A lone arginine stands on one helix of the CdiI immunity protein domain-containing protein, in a site otherwise made largely of acidic, hydrophobic and small residues. The binder is a nanobody that reaches this site mainly through CDR3. All structures here, and all gains, losses and ties in affinity, are computed rather than measured.

Target: MEKINISELDDLVKIYFGQDHDLIVNGIEIEPKIEAYIAASHKGQKHALIADIELFLEECDDLEKDFDARYEYDFGPELWGTTAGAFLSLVREKVSKALQDEDH

Starting nanobody: QVQLVESGGGLVQTGDSLRLSCAASGRTSIIGLMGWFRQAPGKERELVAAINWSSGTTYYADFAKGRFTISRDNAKNMLYLRMSSLKPEDTAVYYCAADRLDVITGNPNLWNYWGQGTQVTVSS

Predicted starting complex, target first:
Amino acid sequence: MEKINISELDDLVKIYFGQDHDLIVNGIEIEPKIEAYIAASHKGQKHALIADIELFLEECDDLEKDFDARYEYDFGPELWGTTAGAFLSLVREKVSKALQDEDH
Amino acid sequence: QVQLVESGGGLVQTGDSLRLSCAASGRTSIIGLMGWFRQAPGKERELVAAINWSSGTTYYADFAKGRFTISRDNAKNMLYLRMSSLKPEDTAVYYCAADRLDVITGNPNLWNYWGQGTQVTVSS
Repeated sequence: MEKINISELDDLVKIYFGQDHDLIVNGIEIEPKIEAYIAASHKGQKHALIADIELFLEECDDLEKDFDARYEYDFGPELWGTTAGAFLSLVREKVSKALQDEDH
Repeated sequence: QVQLVESGGGLVQTGDSLRLSCAASGRTSIIGLMGWFRQAPGKERELVAAINWSSGTTYYADFAKGRFTISRDNAKNMLYLRMSSLKPEDTAVYYCAADRLDVITGNPNLWNYWGQGTQVTVSS
């Protein structure tokens, strides 16, 4: 798990949901932070984020444990009222919709 | 890591019923969501119905409500789609699909695992 290159997912989590998350978008709600990422990122970054999520999902054995182990010091989904599965589902859906909108 | 094999397709007449089956094998413990998509010639794949694998919560596309029933047998790792009151518009290749995540999405590009498809043809 730690060996896989998923730098765009790492950046999303560490920048928008890490210790300084309030400096990016004020508050603790998940959707505004995902929307801020979408607004600030290029099409290539969005494609990379989707690919990183799919690679993480393919490589993990226990989704919740592996997510928590990777982001232990950055982001605890439980503290934000979600799970790793629900969080990744929301990110994947919103970013994919944004890519679809950009292509049309 | 997960293999899906559909069966039960065929040629039927308008008004008939048909049951599709999907056998899941491999790392079935990671399945969060299973569902059925269909693709008519010249059209995009579209979600027909889905079921959250652990909770059993179901979802149906509008065209399927009242006519189709999705169900599962967790002991056998089987997914089913019972289709009744079939119409010529239901003619399509039907695909079994599975996702590691368990939140419903109609975007076929986001589902991790796919079967080969089974043809359903409804004659007038």

Residues are numbered sequentially along each chain, not by an antibody scheme. Each variant is compared with the parent sequence, the best design so far.

## Variant 1: D99S, R100H

In CDR3, D99 forms a salt bridge with that arginine, the target's R92. R100 lies against target L57 and C60 and hydrogen-bonds to their backbone and that of D61. The variant's predicted affinity is lower than the parent's. No reliable pose emerges, perhaps because serine lacks the charge and histidine the reach.

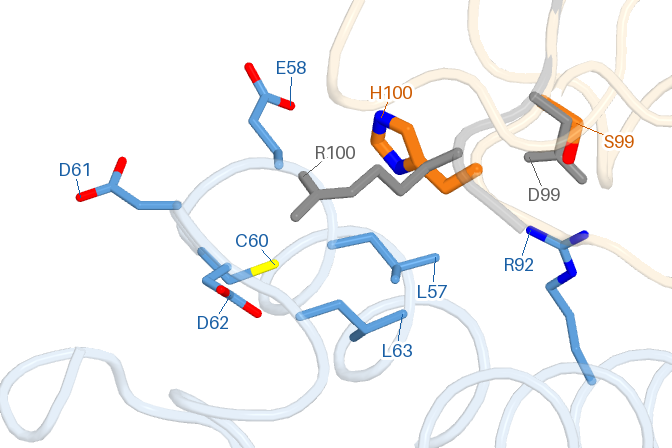
R100H and D99S laid onto the parent's pose near L57, C60, D61 and R92, with old side chains gray, new ones orange and target residues blue. Each close-up shows one of several predicted models, with close polar atoms joined by dashes; a bond that most other predictions lack is treated as absent in the text.

## Variant 2: D99R, L110E

D99 pairs with target R92, while L110, also in CDR3, rests on R92, E93 and S96 and bonds to R92 through its backbone. These mutations make the nanobody bind worse in the model. Its placement is uncertain, but both could bring like charges together: arginine beside R92, glutamate beside E93.

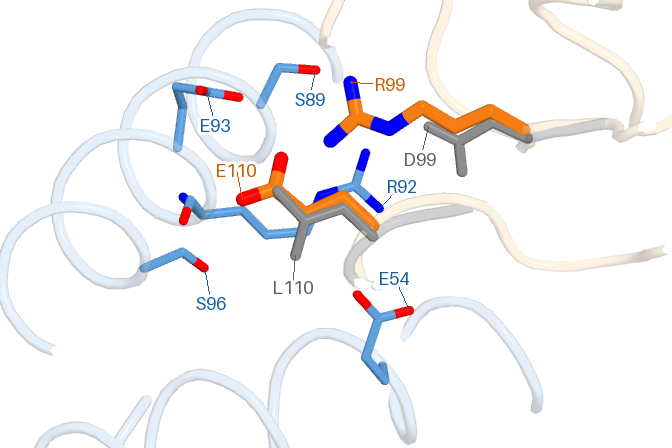
L110E and D99R on the parent's pose, near target R92, E93 and S96.

## Variant 3: D99E, L110S

The same salt bridge and leucine contact change, this time keeping the negative charge at 99. Carrying both mutations, the nanobody is predicted to be a weaker binder, with no dependable pose. Glutamate may be too long, or serine too small to cover the helix.

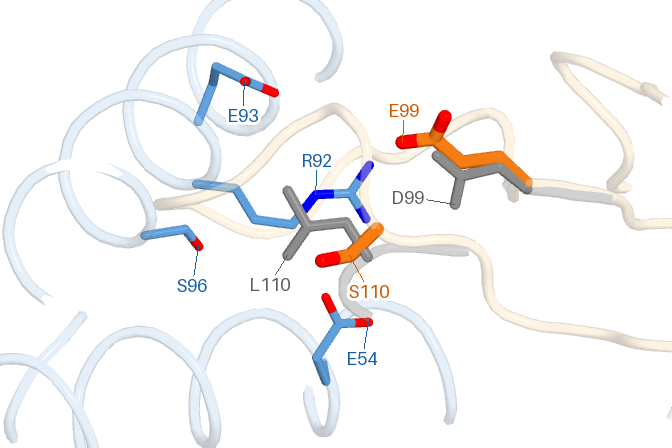
L110S and D99E on the parent's pose, near target R92, E93 and S96.

## Variant 4: L110Y

Tyrosine alone replaces the leucine lying over target R92, E93 and S96. Computed affinity is diminished, and the binding mode is unresolved. The ring or its hydroxyl may fit poorly here.

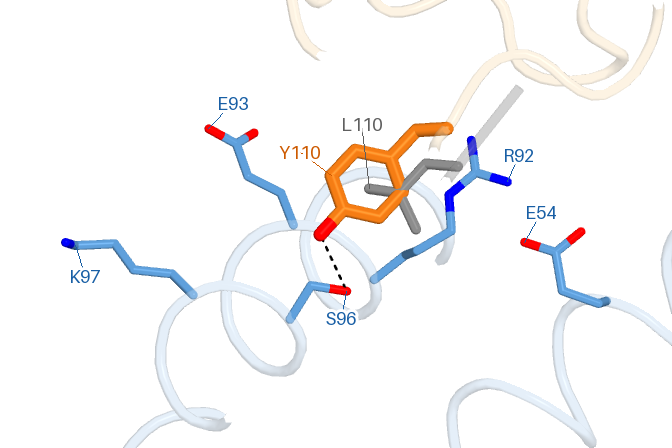
L110Y with target E54, R92, E93, S96 and K97.

## Variant 5: L101R

L101 of CDR3 nestles between two target helices, against L57, L88, S89 and R92. Arginine is expected to leave the nanobody binding less tightly. The model cannot place it with assurance; a positive charge plausibly suits neither the leucines nor R92.

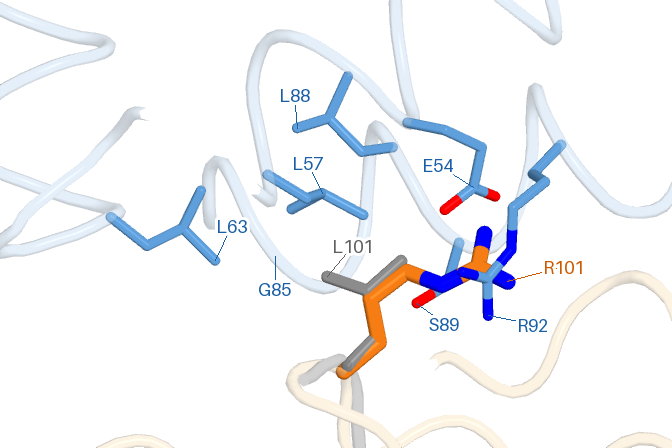
L101R on the parent's pose, near target L57, L88, S89 and R92.

## Variant 6: D102P, V103G

Further along CDR3, D102 has no lasting target contact and V103 leans on S89. Predicted affinity is far higher than the parent's. P102 now sits against target G85, and the G103 backbone hydrogen-bonds to S89, although R100 loses its bond to D61. Since G85 has no side chain, a proline ring can approach closely, and glycine may let the loop follow. The credit is shared, and both mutations enter the parent sequence.

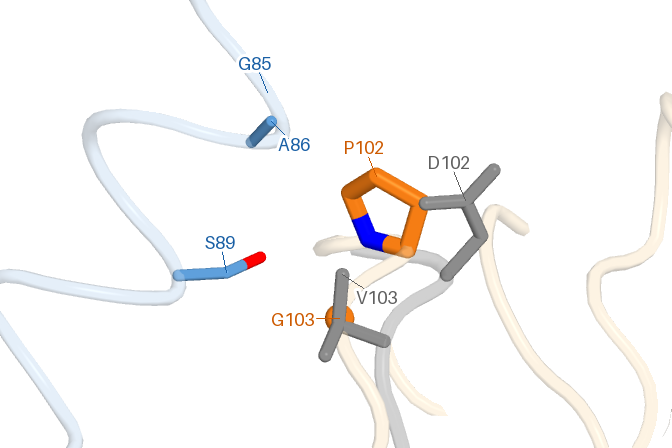
V103G and D102P with target G85, A86 and S89.

## Variant 7: T57S

The nanobody's T57, in CDR2, makes no steady contact with the target. Serine makes it bind about the same in the model. It too stays off the interface, so losing a methyl group probably matters little. The parent keeps threonine.

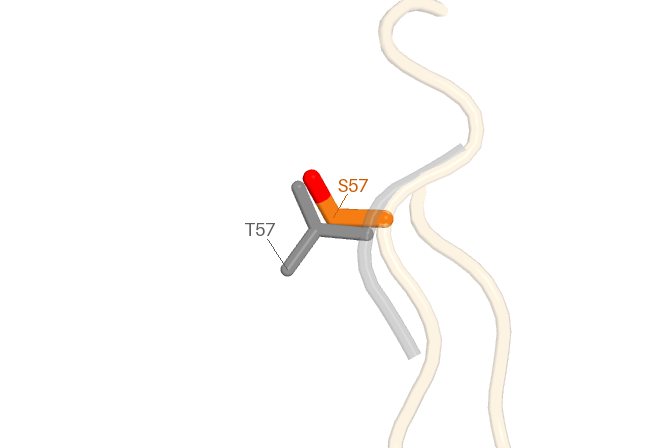
T57S, with no target residue close enough to draw.

## Variant 8: L110R

L110 now covers target R92 and S96, retaining its backbone bond. Carrying arginine there, the nanobody is predicted to be a far weaker binder. No trustworthy pose results, and repulsion from R92 is a likely cause.

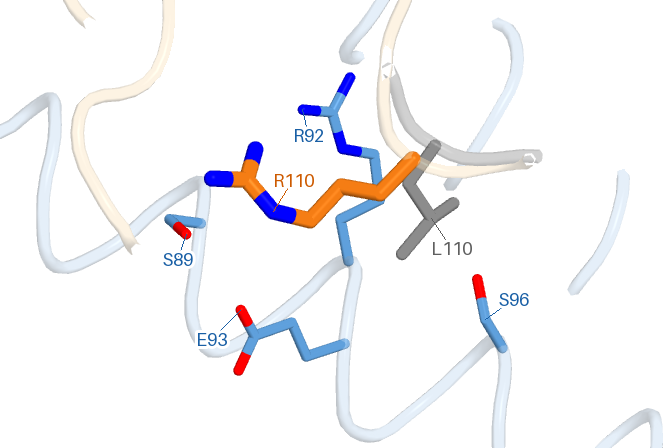
L110R with target S89, R92, E93 and S96.

## Variant 9: L101Y, N107S, L110Y

Both interface leucines, which flank target R92, become tyrosine, and CDR3's N107, which only grazes target S96 and Q100, becomes serine. Computed affinity is greatly diminished, and the pose is uncertain. L110Y has already fared poorly alone, and a ring at 101 could add crowding.

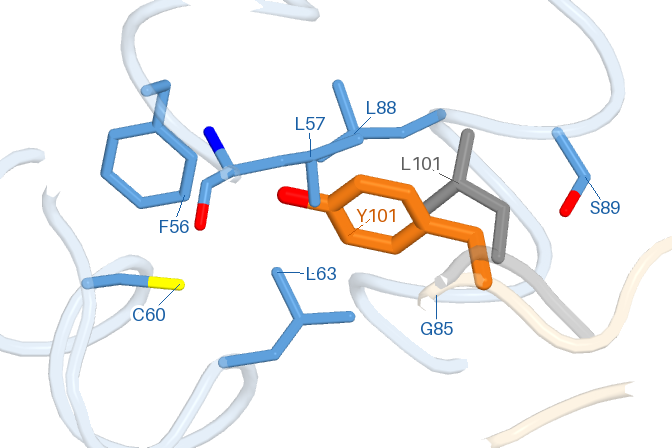
L101Y on the parent's pose, near target L57, L63, L88 and S89.

## Variant 10: L33A, G106E, L110F

Neither L33 in CDR1 nor G106 in CDR3 steadily touches the target, while L110 lies on R92 and S96. Together the mutations are expected to leave the nanobody binding more tightly. A33 and E106 remain off the interface. F110 keeps R92 and S96 and reaches target I50, though the backbone bond drops out. Added hydrophobic contact without tyrosine's hydroxyl may explain the gain, but phenylalanine is not tested alone. All three mutations carry forward.

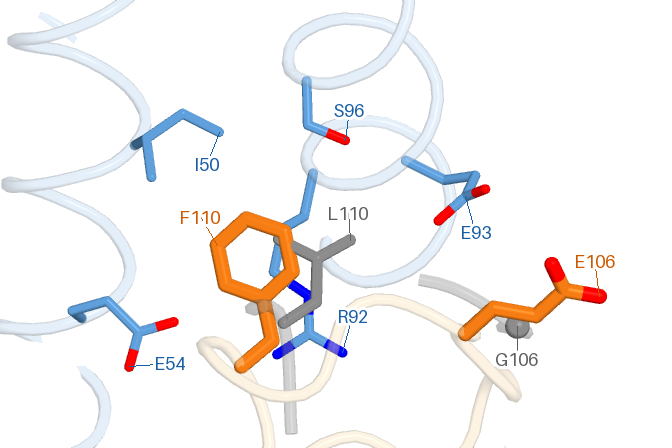
L110F and G106E with target I50, R92, E93 and S96.

## Variant 11: P102L, F110L

P102 sits on target G85, and F110 spans I50, R92 and S96. With leucine at both, predicted affinity is far lower than the parent's, and no clear pose remains. The loop may miss proline's rigidity, phenylalanine's reach, or both.

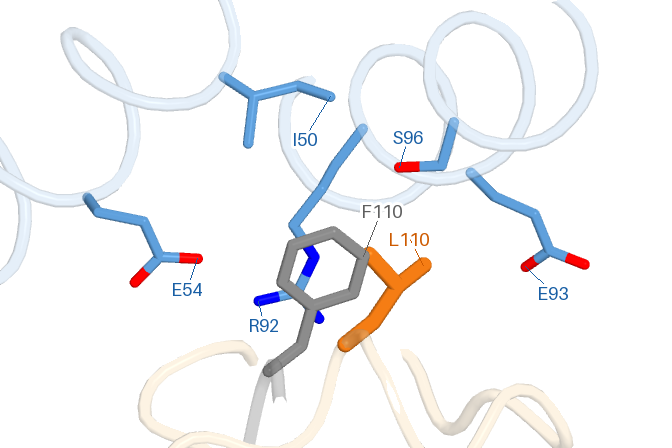
F110L with target I50, R92, E93 and S96.

## Variant 12: L101T, P102A

L101, lodged by target L57 and L88, and P102, over G85, both shrink. This makes the nanobody bind far worse in the model. Its position is unsettled; threonine may underfill the space between the helices while alanine loosens the loop.

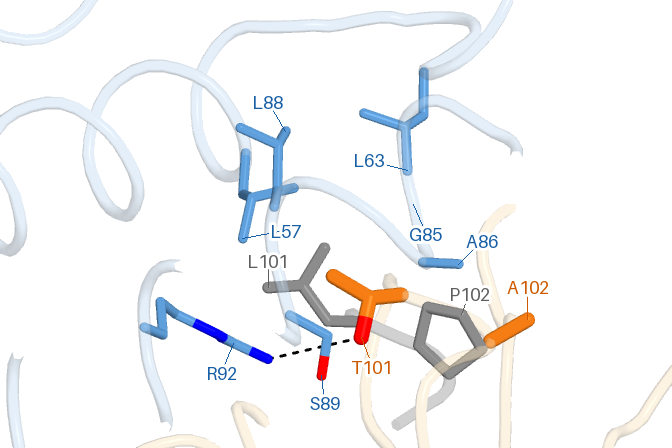
L101T and P102A with target L57, G85, L88, S89 and R92.

## Variant 13: L101F, P102S

Now the leucine between the target helices becomes aromatic, and the proline on G85 becomes polar. Carrying these, the nanobody is predicted to be a much weaker binder. Without a firm pose, a poorly fitting ring cannot be told apart from the loss of proline.

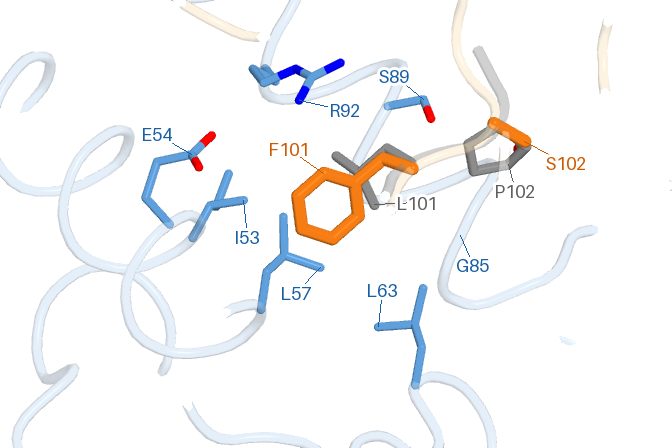
L101F and P102S on the parent's pose, near target L57, G85, S89 and R92.

## Variant 14: R27W, D99W

R27 in CDR1 holds target D61 by a salt bridge and a hydrogen bond to its backbone, and D99 pairs with R92. Computed affinity is sharply diminished. No convincing pose is found, plausibly because bulky, neutral tryptophans can replace neither charge pair.

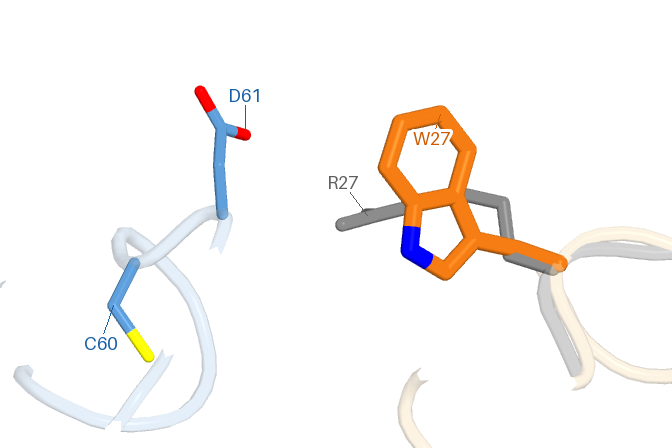
R27W on the parent's pose, near target C60 and D61.

## Variant 15: R27F, L101N

These mutations replace the partner of target D61 and the leucine against L57 and L88. They are expected to leave the nanobody binding far less tightly. The pose is doubtful: phenylalanine offers D61 no charge, and asparagine's amide probably suits the hydrophobic patch poorly.

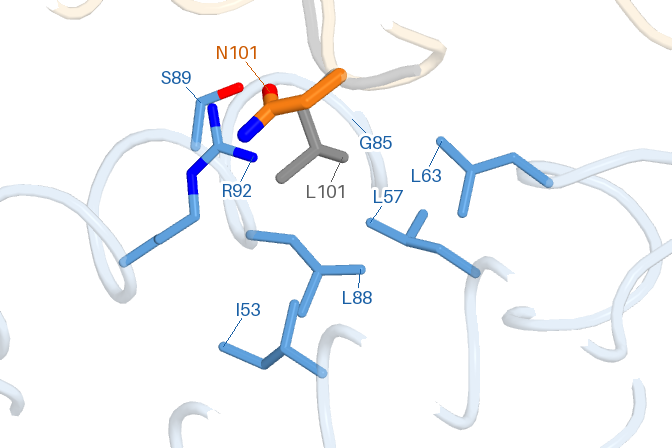
L101N on the parent's pose, near target L57, L88, S89 and R92.

## Variant 16: P102N

Only the proline resting on target G85 changes. Predicted affinity is far lower than the parent's. N102 merely brushes G85, A86 and S89. This isolates the proline's contribution, which likely comes from its snug ring and the constraint it puts on the loop.

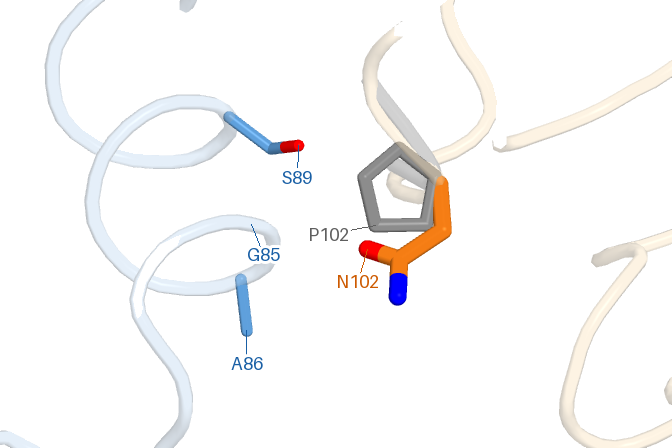
P102N with target G85, A86 and S89.

## Variant 17: N112H

N112 in CDR3 hydrogen-bonded to target E54 in the starting design but hardly reaches it in the parent. Histidine makes the nanobody bind better in the model. H112 hydrogen-bonds to E54, and the backbone bond from position 110 to R92 returns. The longer side chain probably spans the gap more easily. The mutation joins the parent sequence.

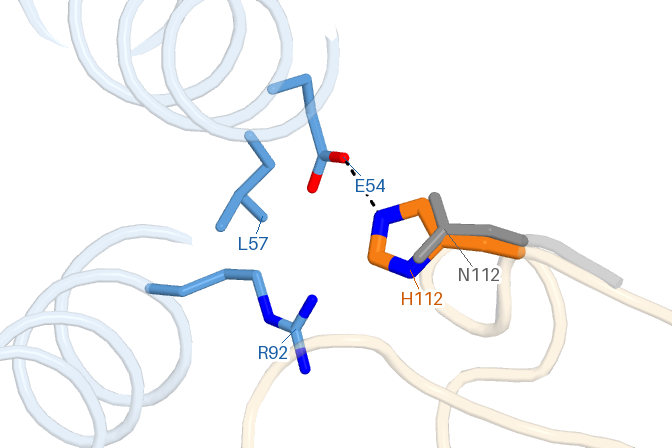
N112H with target E54, L57 and R92.

## Variant 18: L101Y

Tyrosine, this time alone, replaces the leucine against target L57, L88, S89 and R92. Carrying it, the nanobody is predicted to be a far weaker binder, and its pose is unreliable. The large, polar-tipped ring probably does not fit between the helices.

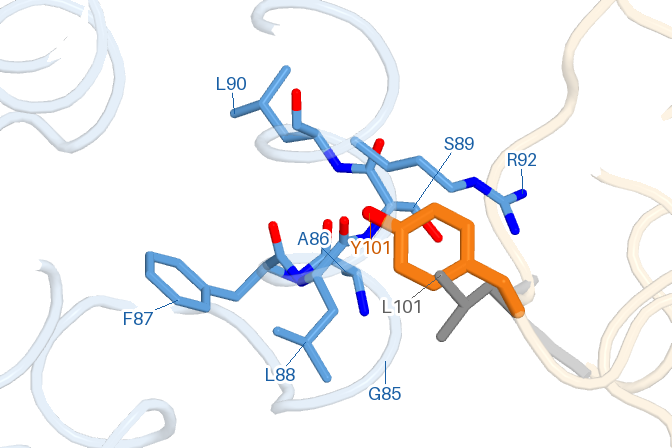
L101Y on the parent's pose, near target G85, L88, S89 and R92.

## What the target wants

The best design is variant 17, which carries L33A, D102P, V103G, G106E, L110F and N112H. Its interface is modelled with confidence, and its predicted binding is far better than that of the starting nanobody.

Final nanobody: QVQLVESGGGLVQTGDSLRLSCAASGRTSIIGAMGWFRQAPGKERELVAAINWSSGTTYYADFAKGRFTISRDNAKNMLYLRMSSLKPEDTAVYYCAADRLPGITENPNFWHYWGQGTQVTVSS

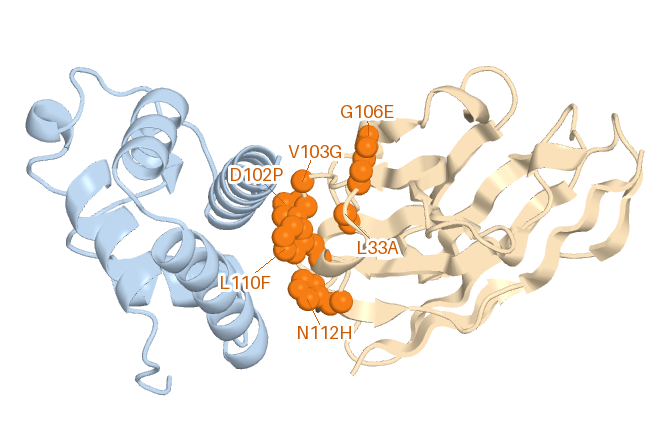
The final complex, with the target pale blue, the nanobody pale orange and side chains that differ from the start as orange spheres.

The predictions favor surrounding target R92 with an aspartate at nanobody position 99, a leucine at 101 that also meets L57 and L88, and a phenylalanine at 110 that extends to I50. They favor proline at 102 over G85, followed by glycine with its backbone bonded to S89, and histidine at 112 facing E54.

Around this core, nanobody R27 and R100 bond to the backbone of target D61 and L57 respectively, and T105 bonds to E93. The two arginines and D99 change only alongside other mutations, and T105 never changes, so their individual worth is less certain.

The predictions disfavor arginine or tyrosine at 101 or 110, and every variant that gives up L101 or P102 fares worse.